Q: The target is a Lactococcus phage antirepressor KilAC domain-containing protein: MLESPDDILITQIAQDYGFSAVKFNRILNELRIQQKVNKQWVLYSRYMGKGYIGSRTQNYVDSKGQERTSITTTWKQKGRKFLYETLKKHGYLPLVEQDDLAS

The starting nanobody, numbered sequentially like the target, is: EVQLVESGGGLVRAGGSLRLSCAASLRIFSYRVITVGWFRQDPGKEREFVAAITWRFGYTSYPDSVKGRFTISKDNARNAVYLQMNNLKPEDTAVYYCAVGRGLLREPEDVKYWGQGTQVTVSS

The predicted pose of the binder on its target:
């Protein structure tokens, strides 16, 4: 089994907060949770090895017929809990938890 | 309804100090996961981020242009946020807006409620 049923992609987490993956990844970068290395998002070292993420390798053939490898980060339950608590400290809540500020 | 009222702006010479205040309705700040901050705007330009503080948890942030000179703080009891501006420079001249939103509060799109603005003018 290459992936736990509970592992999810950053796009799915971003949707819970009402963001695109692009916006959400930038937020995580500013919070110094992850940084972009060679077109791939990678955790900062202090968060590595804590059971937060997994990786999924995908092979494909590009428009020029060359074989290429794509690596996608998946988020485990422990990592998603970490993101939730950290984001809450910095003013973010999932959409379903947000209060109506006008009332 | 949400209302944000800024005060404390004015004319000051370069090197001087000002303290801006932003008061809000009681319900906006109490027990909420929100971010309050300051943006500033030159005529004809977009509003730019100046400072932010998360209300419940107190995390602060600043752009490099003001870091070390400006300090944002809050007073839970008065439902107020302050911007202490020290060592002011002519380039700090702008209309300063109190802002409320969620998260990092870096872009105007992140802001849900704006104050009316207070003018800060720094003369050389």

A: Every structure and binding effect described here is a computational prediction, not a measurement.

Q: Nanobody G103 makes a backbone-to-backbone hydrogen bond with target G91, and nanobody D110 salt-bridges target K23. Is G103N+D110R affinity-enhancing, affinity-reducing or affinity-neutral?

A: Strongly affinity-reducing, by prediction. No reliable pose emerges. Asparagine may crowd the close backbone contact, and arginine may repel K23.

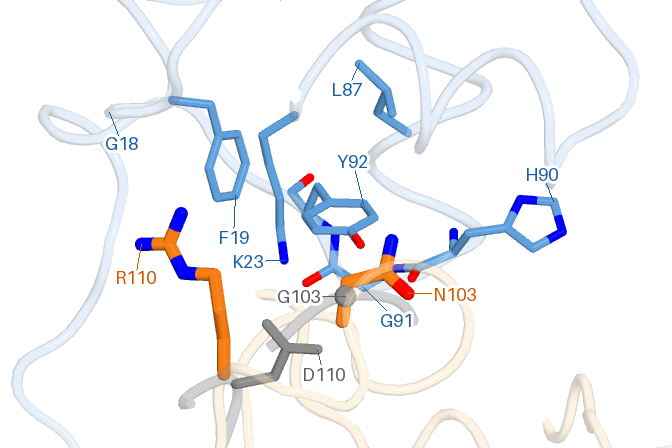
G103N+D110R overlaid on the earlier pose near target K23 and G91, with old side chains gray, new ones orange and target residues blue. In every panel, a dashed line is a polar contact in that particular model; the discussion ignores those that don't recur across predictions.

Q: V33 rests against target K88, G91 and L93; R102 hydrogen-bonds to target Q98 and D99's backbone, and touches L101. Does V33S+R102Y make a weaker binder?

A: Yes, a much weaker one is predicted, with no dependable placement. Losing valine's hydrophobic packing, arginine's polar contacts or both could be responsible.

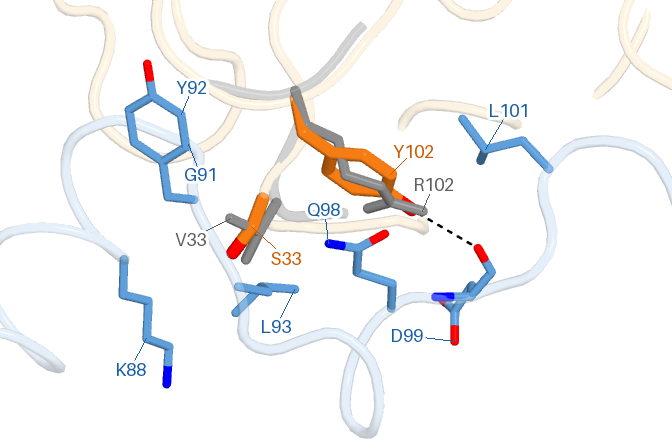
V33S+R102Y near target K88, L93, Q98 and D99.

Q: K112 grazes target L101. What is the expected effect of V33I+K112N?

A: It is expected to enhance binding, and becomes the best design so far. I33 keeps valine's partners, while N112 settles against L101. Either may give a snugger fit.

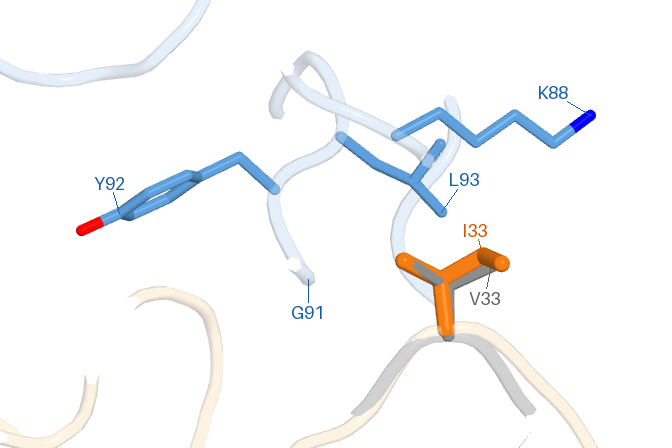
V33I beside target K88, G91 and L93.

Q: Y113 now touches target L101 and A102, hydrogen-bonding to the latter's backbone; G103 still bonds to target G91. Is G103D+Y113N likely to reinforce the interaction?

A: No, it is predicted to undermine it severely. The pose is uncertain. Aspartate may not fit where glycine does, and asparagine lacks tyrosine's broad packing surface.

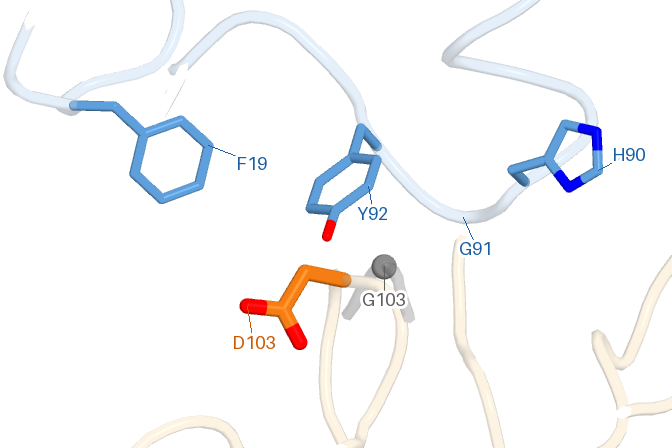
G103D overlaid on the earlier pose near target G91 and Y92.

Q: Y59 contacts target K89 and H90. L104 lies against target I27, E30 and Y92, its backbone hydrogen-bonding to Y92. Does Y59L+L104P hurt binding?

A: Yes, predicted binding suffers badly, leaving no convincing pose. Proline cannot donate a backbone hydrogen bond and may distort CDR3, though Y59L could contribute.

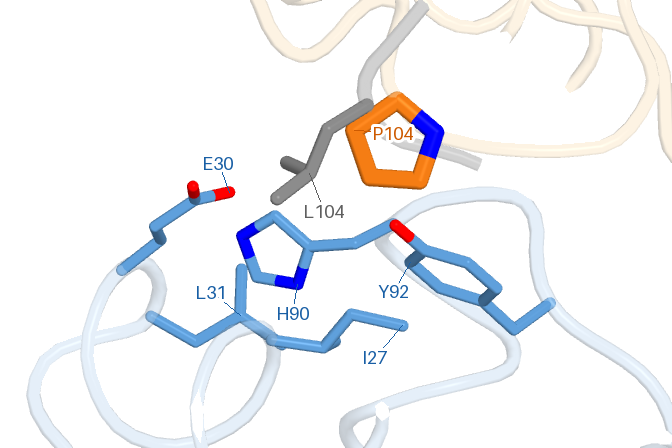
L104P near target I27, E30 and Y92.

Q: T35 brushes target H90 and G91, and N112 touches target L101. Would dropping T35L+N112F mean missing a better binder?

A: No, drop it; computed binding declines steeply. With no trustworthy pose, crowding by the larger side chains is only a guess.

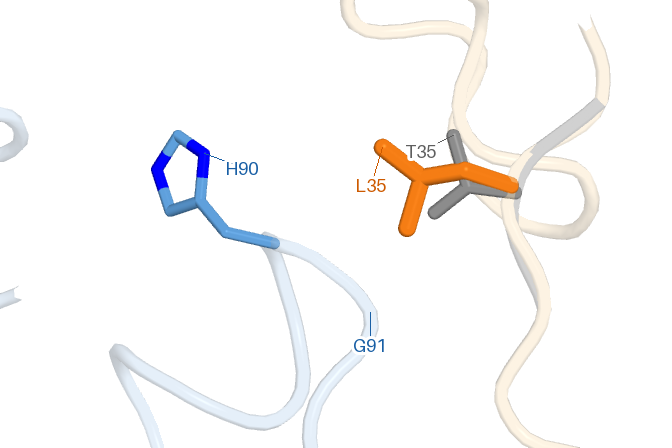
T35L overlaid on the earlier pose near target H90 and G91.

Q: R27 touches target S103, and Y59 rests on target K89 and H90. How would you categorise R27G+Y59D?

A: Affinity-reducing, in the prediction. G27 has no lasting contact, and D59 only skims H90. Lost packing at either site is a plausible cause.

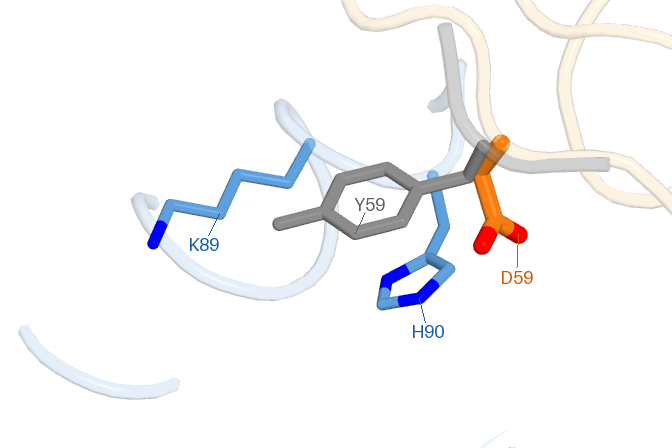
Y59D beside target K89 and H90.

Q: I33 contacts target K88, G91 and L93, while E109 salt-bridges target K23. Is the binder weaker with I33F+E109F?

A: Yes, far weaker as modelled. F33 loses G91, F109 loses the bridge, and nanobody R102's bond to target Q98 disappears. The ring at 33 may be too bulky, and the lost charge pair may also matter.

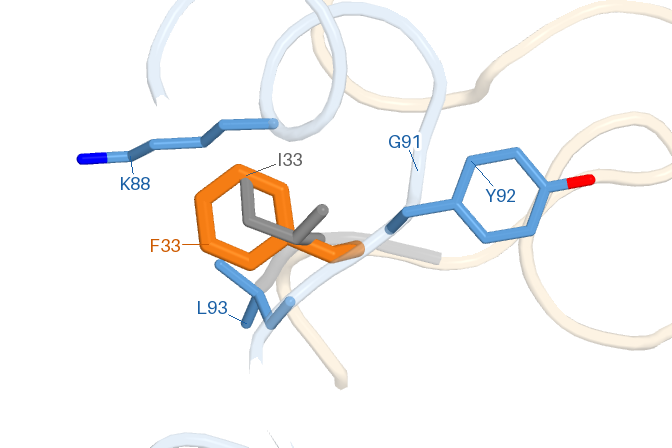
I33F near target K88, G91 and L93.

Q: The next step changes I33 again, along with V36, which has no stable target contact. What should I expect from I33A+V36I?

A: It is expected to diminish binding greatly. A33 loses target K88 and I36 stays uninvolved. Alanine probably underfills the site, and new contacts elsewhere with target D99 and L101 do not compensate.

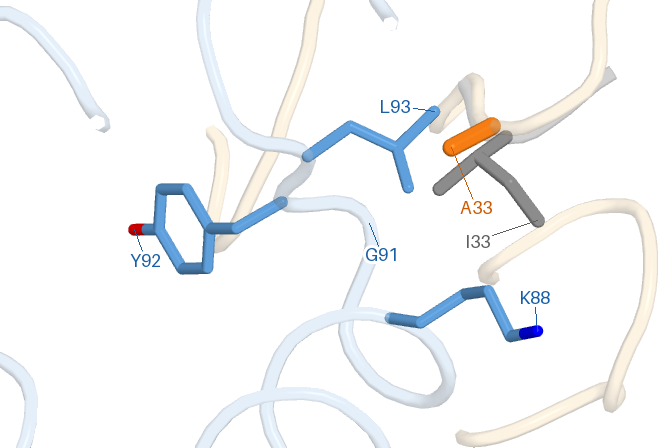
I33A near target K88, G91 and L93.

Q: R32 currently has no steady partner, and G103 bonds to target G91. Would R32Y+G103F reinforce the interaction?

A: No, the modelled interaction is heavily undermined, with no clear pose. A ring replacing glycine may block the backbone's approach, although R32Y's share is unknown.

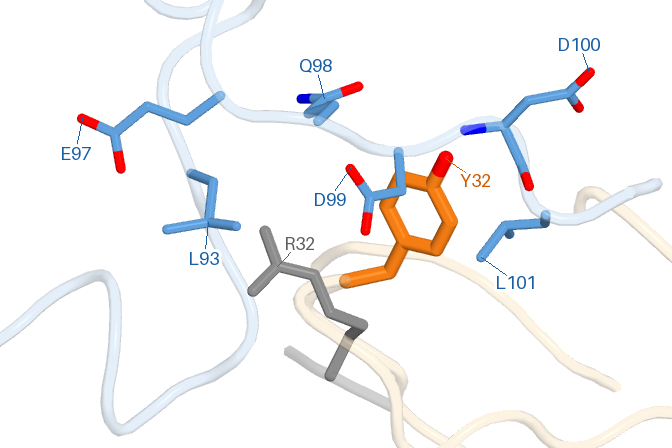
R32Y overlaid on the earlier pose near target D99 and L101.

Q: With R32 still unengaged and L104 against target I27, E30 and Y92, does R32K+L104N hurt?

A: Yes, it is predicted to hurt binding considerably. K32 salt-bridges target D99, and N104 hydrogen-bonds to E30 and Y92 but leaves I27. Nanobody R106 loses E30, and R102 its bond to target Q98. New polar bonds seem a poor substitute for leucine's packing.

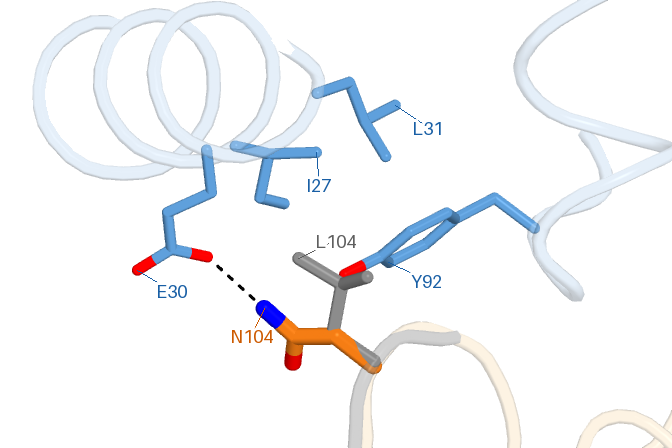
L104N near target I27, E30 and Y92.

Q: Y59 touches target K89 and H90, whereas E107 has no consistent contact. If I skip Y59I+E107W, do I miss a better binder?

A: Yes, keep it; it is predicted to bind better and becomes the best design so far. I59 retains both partners, W107 lies across target K23, R26 and E30, and nanobody L104 gains target L31 and H90. Tryptophan plausibly covers the hydrocarbon stems of those charged helix residues, though either mutation could help.

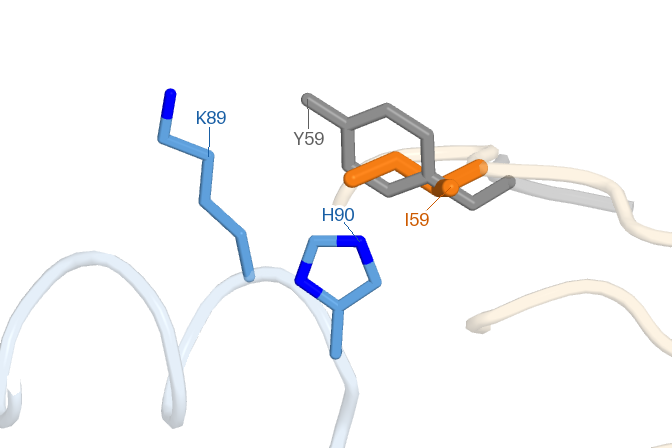
Y59I beside target K89 and H90.

Q: F57 leans on target K88 and K89, and D110 salt-bridges target K23. Which category fits F57Y+D110E?

A: Roughly affinity-neutral, as computed, so it is not carried forward. Those contacts persist, E110 adds a hydrogen bond to target Y92, and nanobody R32 and R102 bridge to target D99. Both swaps are conservative; why the extra contacts bring no gain is unclear.

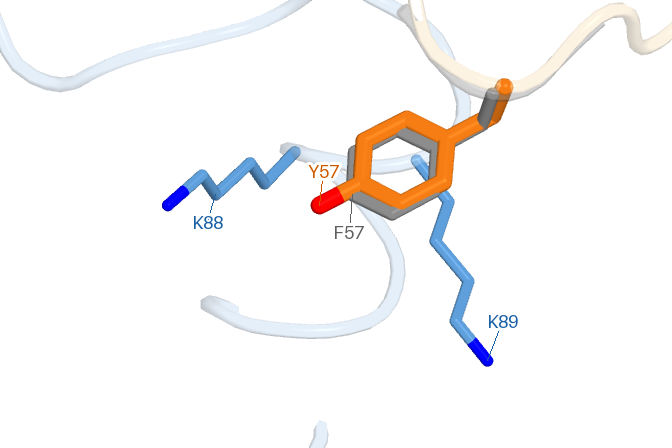
F57Y beside target K88 and K89.

Q: R32 now hydrogen-bonds to target D100's backbone, and R102 to target Q98 and D99's backbone; both touch L101. Does R32K+R102Y weaken the binder?

A: Yes, it is predicted to be weaker. K32 trades its contacts for a D99 salt bridge, while Y102 keeps D99 and L101 but loses Q98. Arginine's reach and multiple hydrogen-bond donors may suit this loop better.

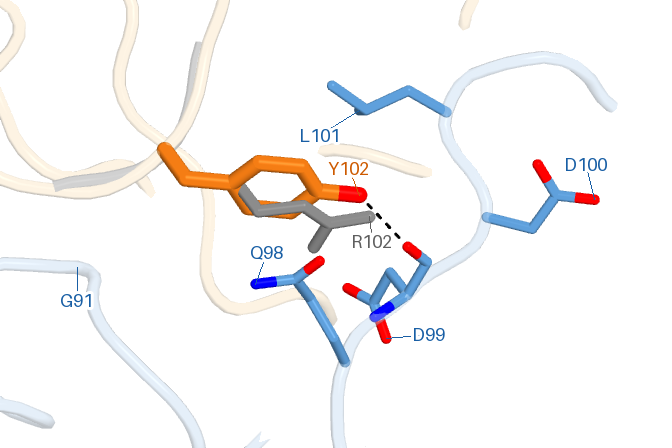
R102Y near target Q98, D99 and L101.

Q: I28 has no persistent contact, and G103 retains its bond to target G91. What effect is expected from I28E+G103R?

A: Binding is expected to diminish sharply, and the pose is unresolved. As with the other G103 replacements, lack of room is plausible, though none is tested alone.

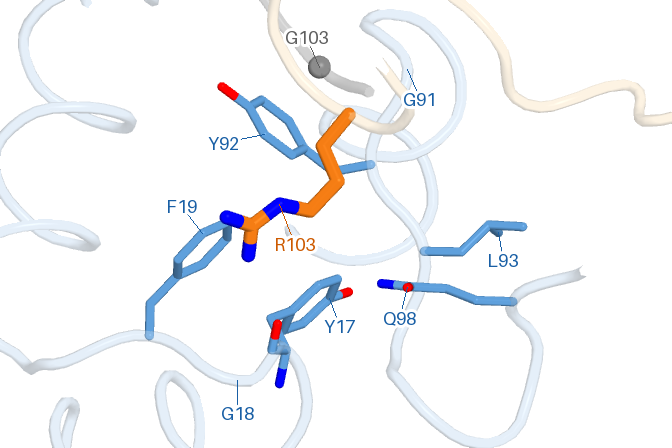
G103R overlaid on the earlier pose near target F19, G91 and Y92.

Q: Y31 just reaches target D99, and W55 holds no regular contact. Is Y31G+W55I likely to reinforce the interaction?

A: Yes, reinforcement is predicted, making this the best design so far. Neither new residue steadily touches the target, but nanobody R32 and R102 gain salt bridges to D99. The benefit may be indirect, perhaps through the loops settling differently.

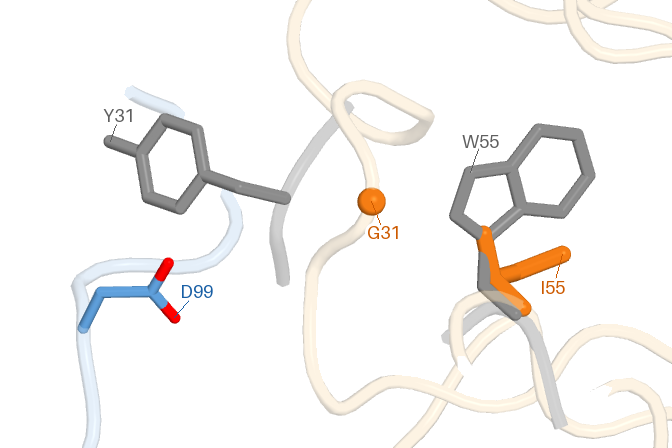
Y31G+W55I shown with target D99.

Q: Which design is best overall?

A: The one carrying Y31G+V33I+W55I+Y59I+E107W+K112N. It has a confidently modelled interface and is predicted to bind far better than the start: EVQLVESGGGLVRAGGSLRLSCAASLRIFSGRIITVGWFRQDPGKEREFVAAITIRFGITSYPDSVKGRFTISKDNARNAVYLQMNNLKPEDTAVYYCAVGRGLLRWPEDVNYWGQGTQVTVSS

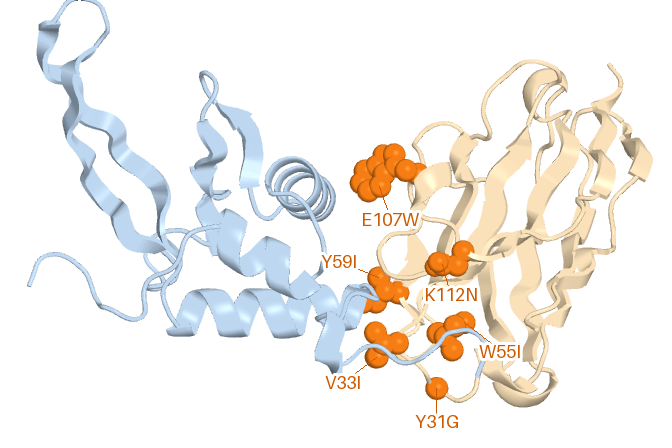
The final complex, with the target pale blue, the nanobody pale orange and mutated side chains as orange spheres.

Q: What does this target want from a binder?

A: The predictions favor a close fit around the target's K88–L93 stretch: glycine at nanobody position 103, isoleucine at 33, leucine at 104, an aromatic at 57 and a hydrophobic residue at 59. Around that, they favor nanobody arginines 32 and 102 facing the target's acidic tail, and nanobody W107 on the helix bearing target K23, R26 and E30, with complementary charges from nanobody D110, E109 and R106.

They disfavor designs that replace G103, shrink or greatly enlarge residue 33, put proline or asparagine at 104, or put aspartate at 59. Because mutations come in pairs, each single-position preference remains an inference.